# Mutating a helical minibinder against FlgB

The target was FlgB, a flagellar basal body rod protein from Planctomycetota; the sequence used may be a single domain. Its site combined hydrophobic helix faces, charged residues along their borders and an adjoining loop.

Target sequence: MNIGLDKTFGLLENMLDVSSLRHKVVANNIANVNTPGYKKMVVNFEGELEKAIQSSSQKNFNKFEPKVVISEDVVDGTLRNDGNTVDMEKEVATLLKNTGFYKIYSQLLAKKFDLVKAAIDGSKG

Starting 80-residue binder: SDEEEARREEEERLEDLLEFRDIFRELIDLMEDFIAELERAGSDSEEVEVLEEEVAVFRKLYDKVERRIEKARERLRKAQ

Predicted complex (target, then binder):
């Protein structure tokens, strides 16, 4: 592991990447609300993080790879007469919540950057 | 030997867990500092609620990592 690599900065960047991917996935679900037989897709980030902890054998933790899964969250799925599992109201709510997450993690990343900059400026002086 | 290799793998696992712990601890600290700033500024309580929910998520992950660290240390003590 590189000593100079900031591990929390990397996690925050991964959280932003996950949020960006989730936005696209939810937008695709919404675009397919009238497509017969379409199964909604979800992004599984929490599961990947738990797997890394449970394995206790993670050798390279610098980047999580979020996974897109089809209708595995059956609790959230809605079966319609045309076989489509998209619930428009739930997808819109997820989109709005995801925008909030993106904003929060962007602000946390900015705060982390400011802390690093302050430490560098302090050592100069 | 096979016993030395098993010990090295357990030590590597412990190092990974310690790294997870450090990352989650720092993230929690950043979020709590942000909450304090928002409360002092009289900001929207909705943002504070979202942050508090995230802190709870990472506190739970932190606790899980701490338990696994303890188990890994116990295994290393027994293996000598």
């Amino acid at each position: 592991m590189n000593i100079g690599l900031d591990k929390t900065f990397g996690l925050l960047e991964n959280m932003l990447d996950v949020s960006s991917l989730r936005h696209k996935v939810v937008a695709n679900n919404i675009a397919n609300v009238n497509t017969p037989g379409y199964k909604k897709m979800v992004v599984n980030f929490e599961g990947e993080l738990e797997k890394a902890i449970q394995s206790s054998s993670q050798k390279n933790f610098n980047k999580f790879e979020p996974k897109v899964v089809i209708s595995e969250d059956v609790v959230d799925g809605t079966l319609r007469n045309d076989g489509n599992t998209v619930d428009m109201e739930k997808e819109v709510a997820t989109l709005l919540k995801n925008t909030g997450f993106y904003k929060i993690y962007s602000q946390l990343l900015a705060k982390k950057f400011d802390l690093v900059k302050a430490a560098i400026d302090g050592s100069k002086g | 030997s096979d016993e030395e290799e098993a010990r090295r793998e357990e030590e590597e696992r412990l190092e990974d867990l310690l790294e997870f712990r450090d990352i989650f601890r720092e993230l929690i600290d950043l979020m709590e500092d942000f909450i304090a700033e928002l409360e002092r500024a009289g900001s929207d309580s909705e943002e504070v609620e979202v942050l508090e929910e995230e802190v709870a998520v990472f506190r739970k992950l932190y606790d899980k990592v701490e338990r696994r660290i303890e188990k890994a240390r116990e295994r290393l003590r027994k293996a000598q």

All structures and binding outcomes here were predicted, and none was measured. Each candidate was made from, and compared with, the best design so far, called the parent.

## 1. Aspartate 22 to glutamate

This mutation was predicted to be neutral. Neither side chain made steady target contact from this spot on the binder's first helix.

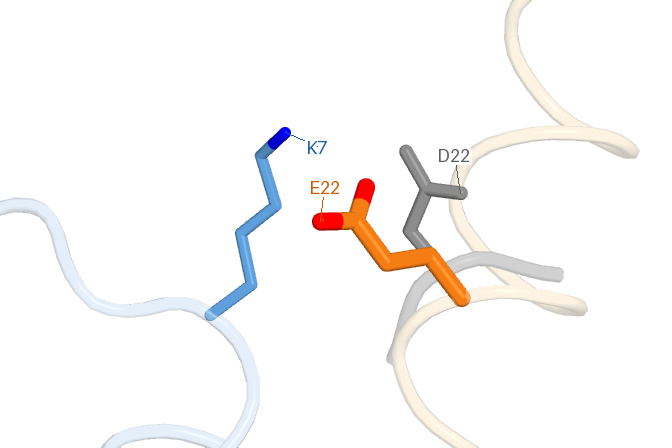
Aspartate 22 to glutamate near target Lys7, with the old side chain gray, the new one orange and target residues blue. In every panel, a dashed line is a polar contact in that particular model; the discussion ignores those that don't recur across predictions.

## 2. Valine 50 to glutamate, phenylalanine 58 to aspartate

The pair gave a large predicted loss. On the parent's second helix, Val50 lay against target Phe101 and Ile104, and Phe58 against target Met15 and Leu49. The candidate could not be placed reliably, plausibly because burying carboxylates against hydrophobic groups is costly.

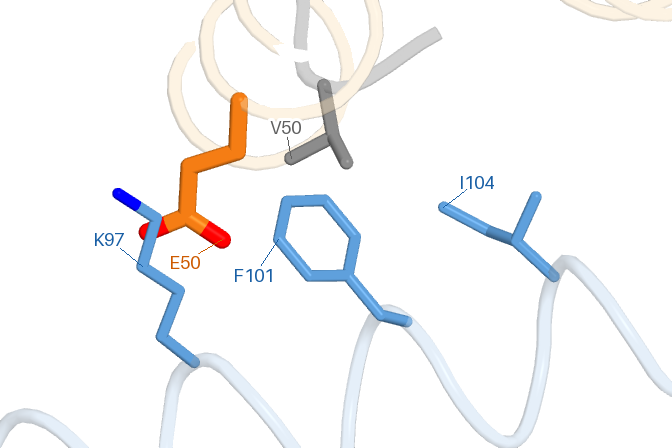
Valine 50 to glutamate, with target Lys97, Phe101 and Ile104.

## 3. Arginine 13 to histidine

The swap was predicted to be harmless, though no improvement. Histidine rested on target loop residue Ser56 as arginine had, suggesting that this contact did not require arginine.

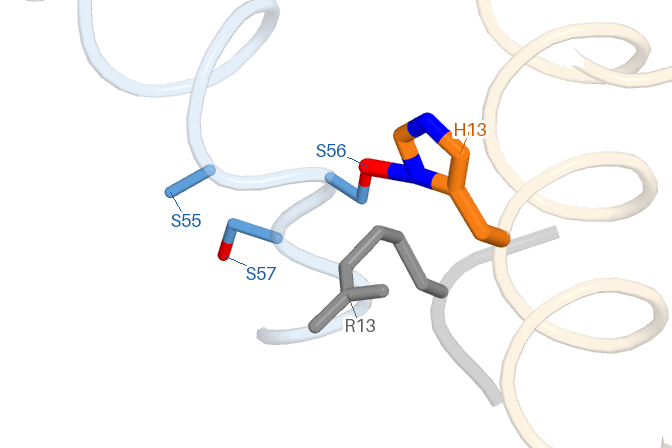
Arginine 13 to histidine beside target Ser55, Ser56 and Ser57.

## 4. Aspartate 16 to glutamate, leucine 30 to threonine

This candidate was less likely to bind, by the model. Binder position 16 only grazed the target loop with either acid. Leu30 had packed against target Lys112, whereas threonine merely brushed target Leu108, which binder Met31 also stopped touching. Thinner packing was the likelier cause, though neither mutation was tested alone.

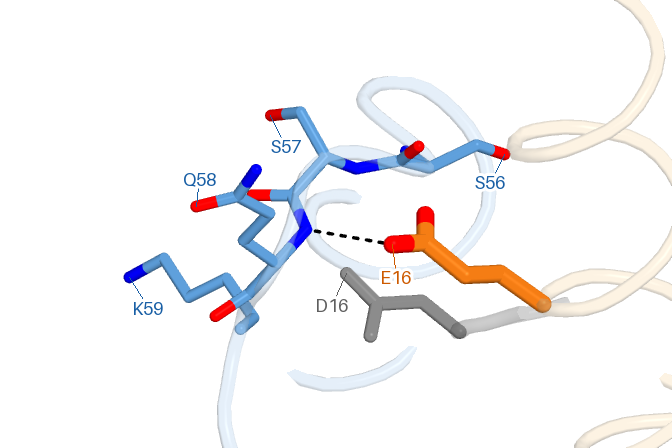
Aspartate 16 to glutamate, with target Ser56 through Lys59.

## 5. Leucine 27 to glutamate, phenylalanine 34 to histidine, lysine 64 to tyrosine

The predicted effect was strongly negative, and no dependable binding mode emerged. In the parent, Leu27 touched target Leu12, Phe34 covered target Gln107, Leu108 and Lys111, and Lys64 formed a salt bridge with target Glu50. Making hydrophobic positions polar and removing a charge pair could both have contributed.

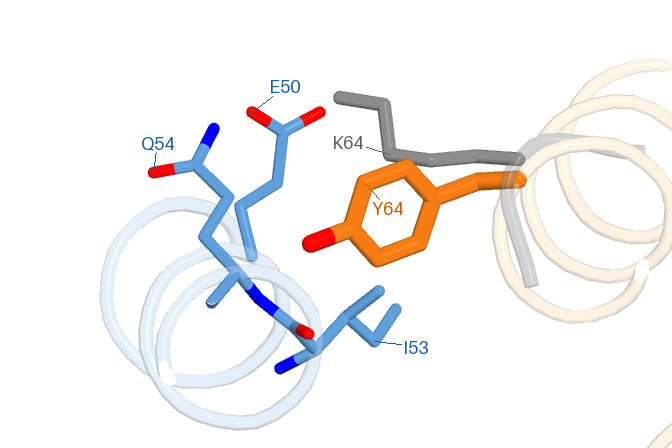
Lysine 64 to tyrosine, overlaid on the parent's pose, with target Glu50, Ile53 and Gln54.

## 6. Glutamate 12 to glutamine, glutamate 26 to threonine

Together these were predicted to be deleterious. Binder Glu12 had only skimmed target Lys59, but Glu26 had a hydrogen bond to target Thr8 and a salt bridge to target Lys112. Threonine still touched Thr8 but made neither polar interaction, which probably explained the loss.

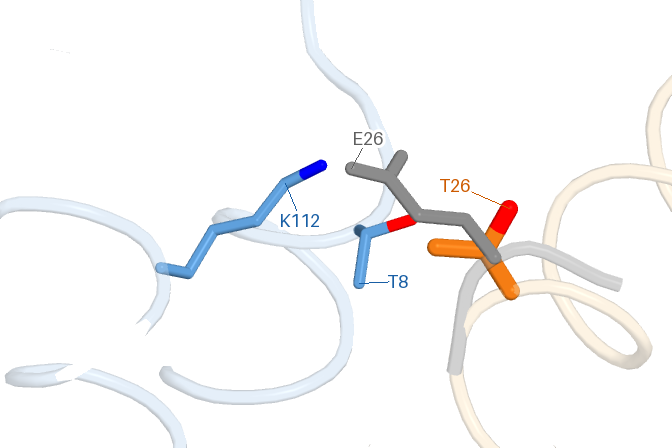
Glutamate 26 to threonine, with target Thr8 and Lys112.

## 7. Arginine 68 to glutamine

Predicted binding was essentially unchanged. Arginine had leaned on target Ile53 and Gln54, while glutamine scarcely reached Ile53. These contacts, late in the binder's second helix, appeared dispensable.

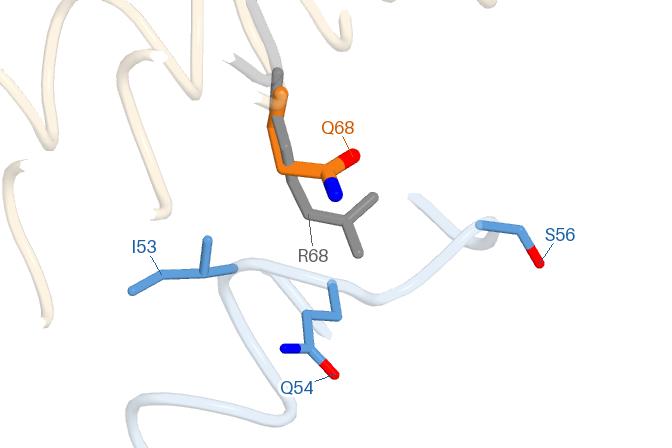
Arginine 68 to glutamine, with target Ile53, Gln54 and Ser56.

## 8. Aspartate 16 to asparagine

The mutation brought a predicted gain, and this candidate became the parent. Aspartate had only brushed target Ser57, Gln58 and Lys59, whereas asparagine hydrogen-bonded to the backbone of target Ser56. An amide can donate a hydrogen bond where a carboxylate cannot, which may have suited this loop.

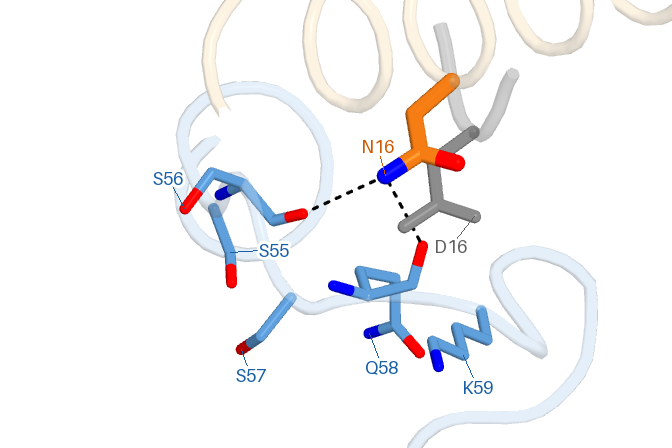
Aspartate 16 to asparagine, with target Ser55 through Lys59.

## 9. Glutamate 19 to arginine, phenylalanine 24 to tryptophan, glutamate 37 to aspartate

By the model, this candidate was far less likely to bind. The parent's Glu19 and Glu37 had paired with target Lys7 and Lys111, and its Phe24 sat against target Leu11 and Ile53. Charge reversal, a bulkier ring and shorter reach were all possible causes, but the complex was too uncertain to inspect.

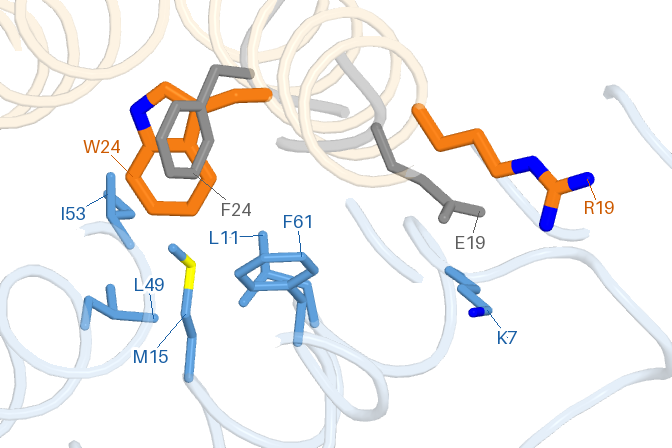
Phenylalanine 24 to tryptophan and glutamate 19 to arginine, with target residues including Lys7, Leu11 and Ile53.

## 10. Glutamate 26 to aspartate, glutamate 54 to glutamine

The combination was predicted to be beneficial, and both mutations were carried forward. Binder Asp26 kept the bonds to target Thr8 and Lys112, despite lying near the like-charged target Asp6. Binder Gln54 still packed against target Phe101 and Tyr105 and hydrogen-bonded to the latter. Elsewhere, packing appeared against target Phe61, Phe64 and Leu108.

A neutral amide may have suited the aromatic patch better, but the contacts at the mutated positions did not explain the gain, and neither mutation was isolated.

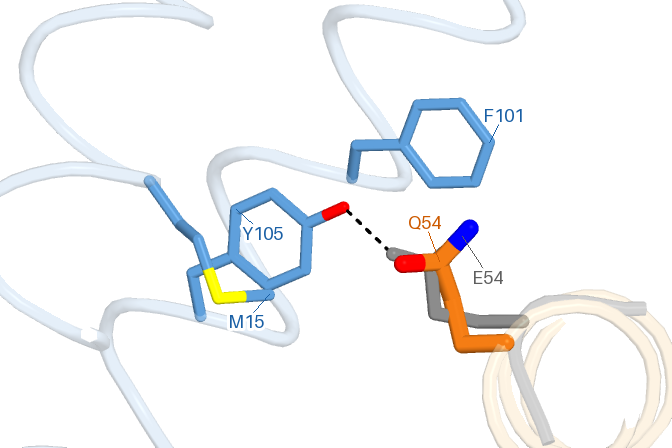
Glutamate 54 to glutamine, with target Met15, Phe101 and Tyr105.

## 11. Phenylalanine 34 to tyrosine, isoleucine 69 to methionine

There was no predicted gain or loss, so the parent stayed. Tyrosine covered target Gln107, Leu108 and Lys111 as phenylalanine had, and binder position 69 made no lasting contact either way.

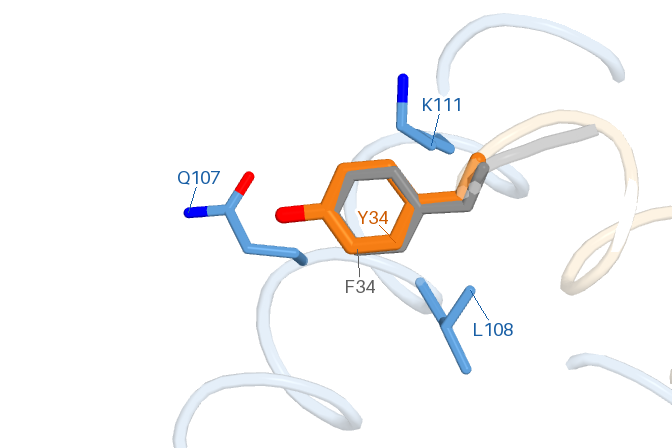
Phenylalanine 34 to tyrosine, with target Gln107, Leu108 and Lys111.

## 12. Arginine 13 to lysine, arginine 25 to alanine, leucine 61 to phenylalanine

This set was predicted to be neutral. Binder Lys13 kept touching target Ser56, and position 25 stayed off the interface. The new phenylalanine reached target Glu46 and Leu49 as well as Glu50 and Ile53, so broader contact did not guarantee improvement.

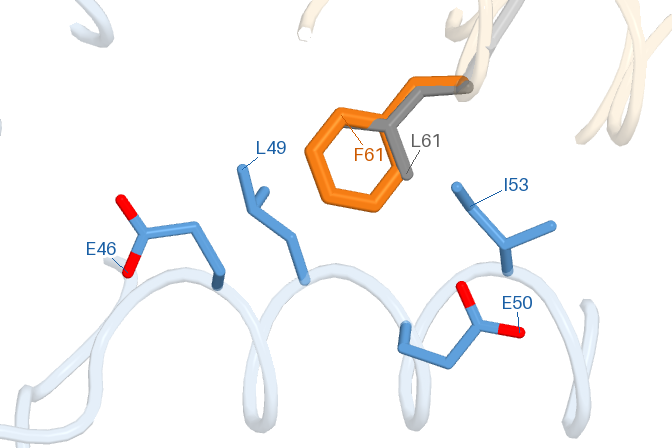
Leucine 61 to phenylalanine, with target Glu46, Leu49, Glu50 and Ile53.

## 13. Phenylalanine 34 to tyrosine

Alone, this mutation was predicted to be harmless, but it was not kept. The ring again met target Gln107, Leu108 and Lys111, with no evident benefit from the hydroxyl.

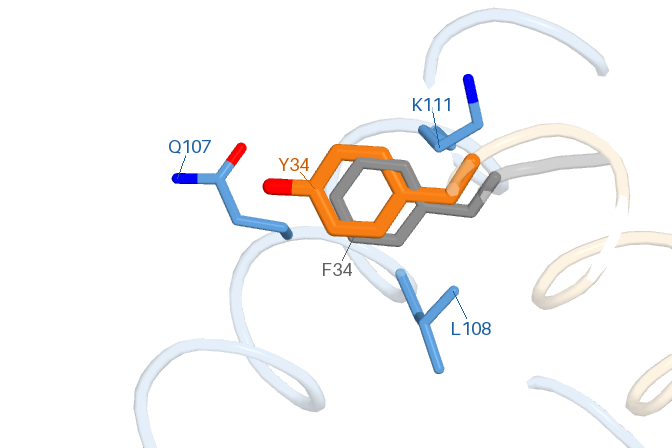
Phenylalanine 34 to tyrosine beside target Gln107, Leu108 and Lys111.

## 14. Phenylalanine 20 to leucine, phenylalanine 34 to valine, leucine 51 to serine

These mutations were predicted to be harmful. Binder Leu20 retained target Phe64 but lost Ala52, Ile53 and Phe61. Val34 no longer reached target Lys111, and Ser51 lost target Leu108. Binder Asn16 also lost its hydrogen bond. The smaller side chains probably loosened the interface, though their separate shares were unknown.

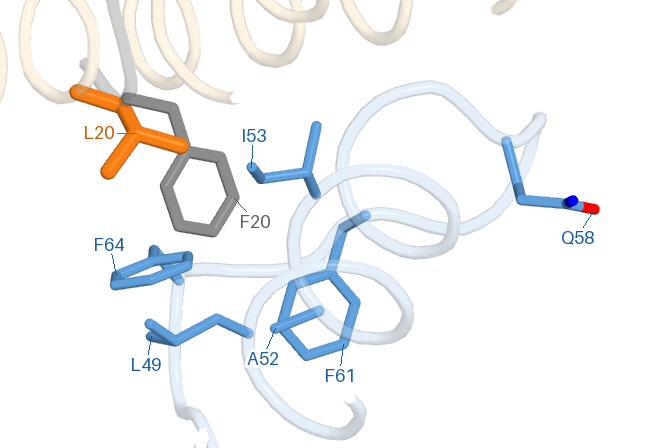
Phenylalanine 20 to leucine, with target residues including Ala52, Ile53, Phe61 and Phe64.

## 15. Arginine 13 to lysine

The predicted effect was negligible, and the parent stood. Lysine preserved both the positive charge and the contact with target Ser56.

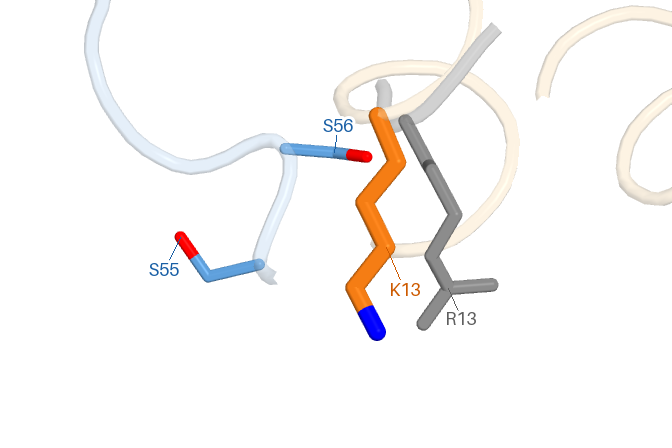
Arginine 13 to lysine, with target Ser55 and Ser56.

## 16. Arginine 13 to lysine, valine 50 to leucine, valine 57 to leucine

The three together were predicted to be helpful and were kept. Binder Leu50 held on to target Phe101 and Ile104 and extended to Lys97 and Gly100. Binder Leu57 reached target Glu46, where valine had made no steady contact. Lys13 still touched target Ser56 and had been neutral alone, so the gain probably came from one or both longer leucines.

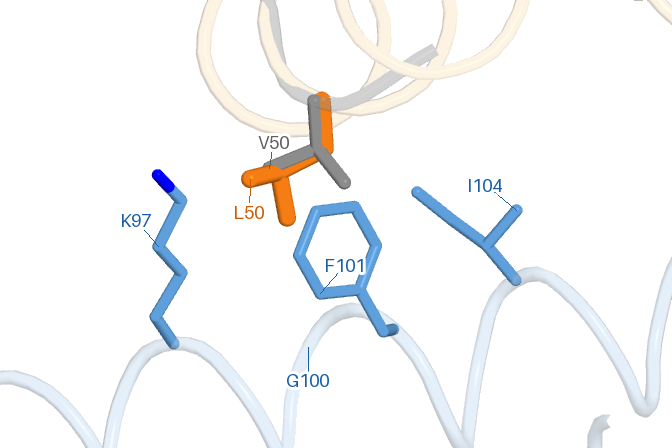
Valine 50 to leucine, with target Lys97, Gly100, Phe101 and Ile104.

## What the predictions favored

Candidate 16 was the best overall, with a confidently modelled interface and a large predicted gain over the start. It carried Lys13, Asn16, Asp26, Leu50, Gln54 and Leu57.

Final sequence: SDEEEARREEEEKLENLLEFRDIFRDLIDLMEDFIAELERAGSDSEEVELLEEQVALFRKLYDKVERRIEKARERLRKAQ

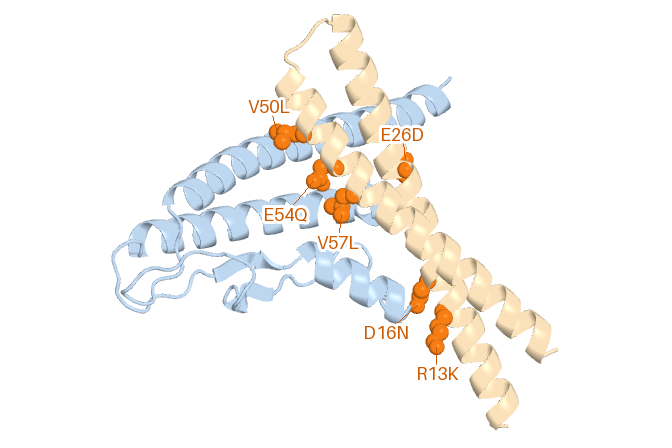
The final complex, with the target pale blue, the binder pale orange and side chains that differ from the start as orange spheres.

The predictions favored a hydrophobic face spanning both binder helices. Phe20, Phe24, Leu27 and Phe58 covered the target surface around Leu11, Met15 and Ile53, while binder Leu30, Phe34, Leu50 and Leu51 covered target Phe101, Ile104 and Leu108. Tyrosine served equally well at position 34.

Around that face, they favored asparagine at binder position 16 for the target's loop backbone and an acid at 26 for target Thr8 and Lys112. The best design also placed Gln54 against target Tyr105, Leu57 against target Glu46, and Glu19 and Glu37 opposite target lysines. Binder positions 13, 22, 25, 61, 68 and 69 tolerated the substitutions tried.

The changes to avoid, all inferred from combined mutations, were putting charges into the hydrophobic face, shrinking its large side chains and disrupting the salt bridges at its rim.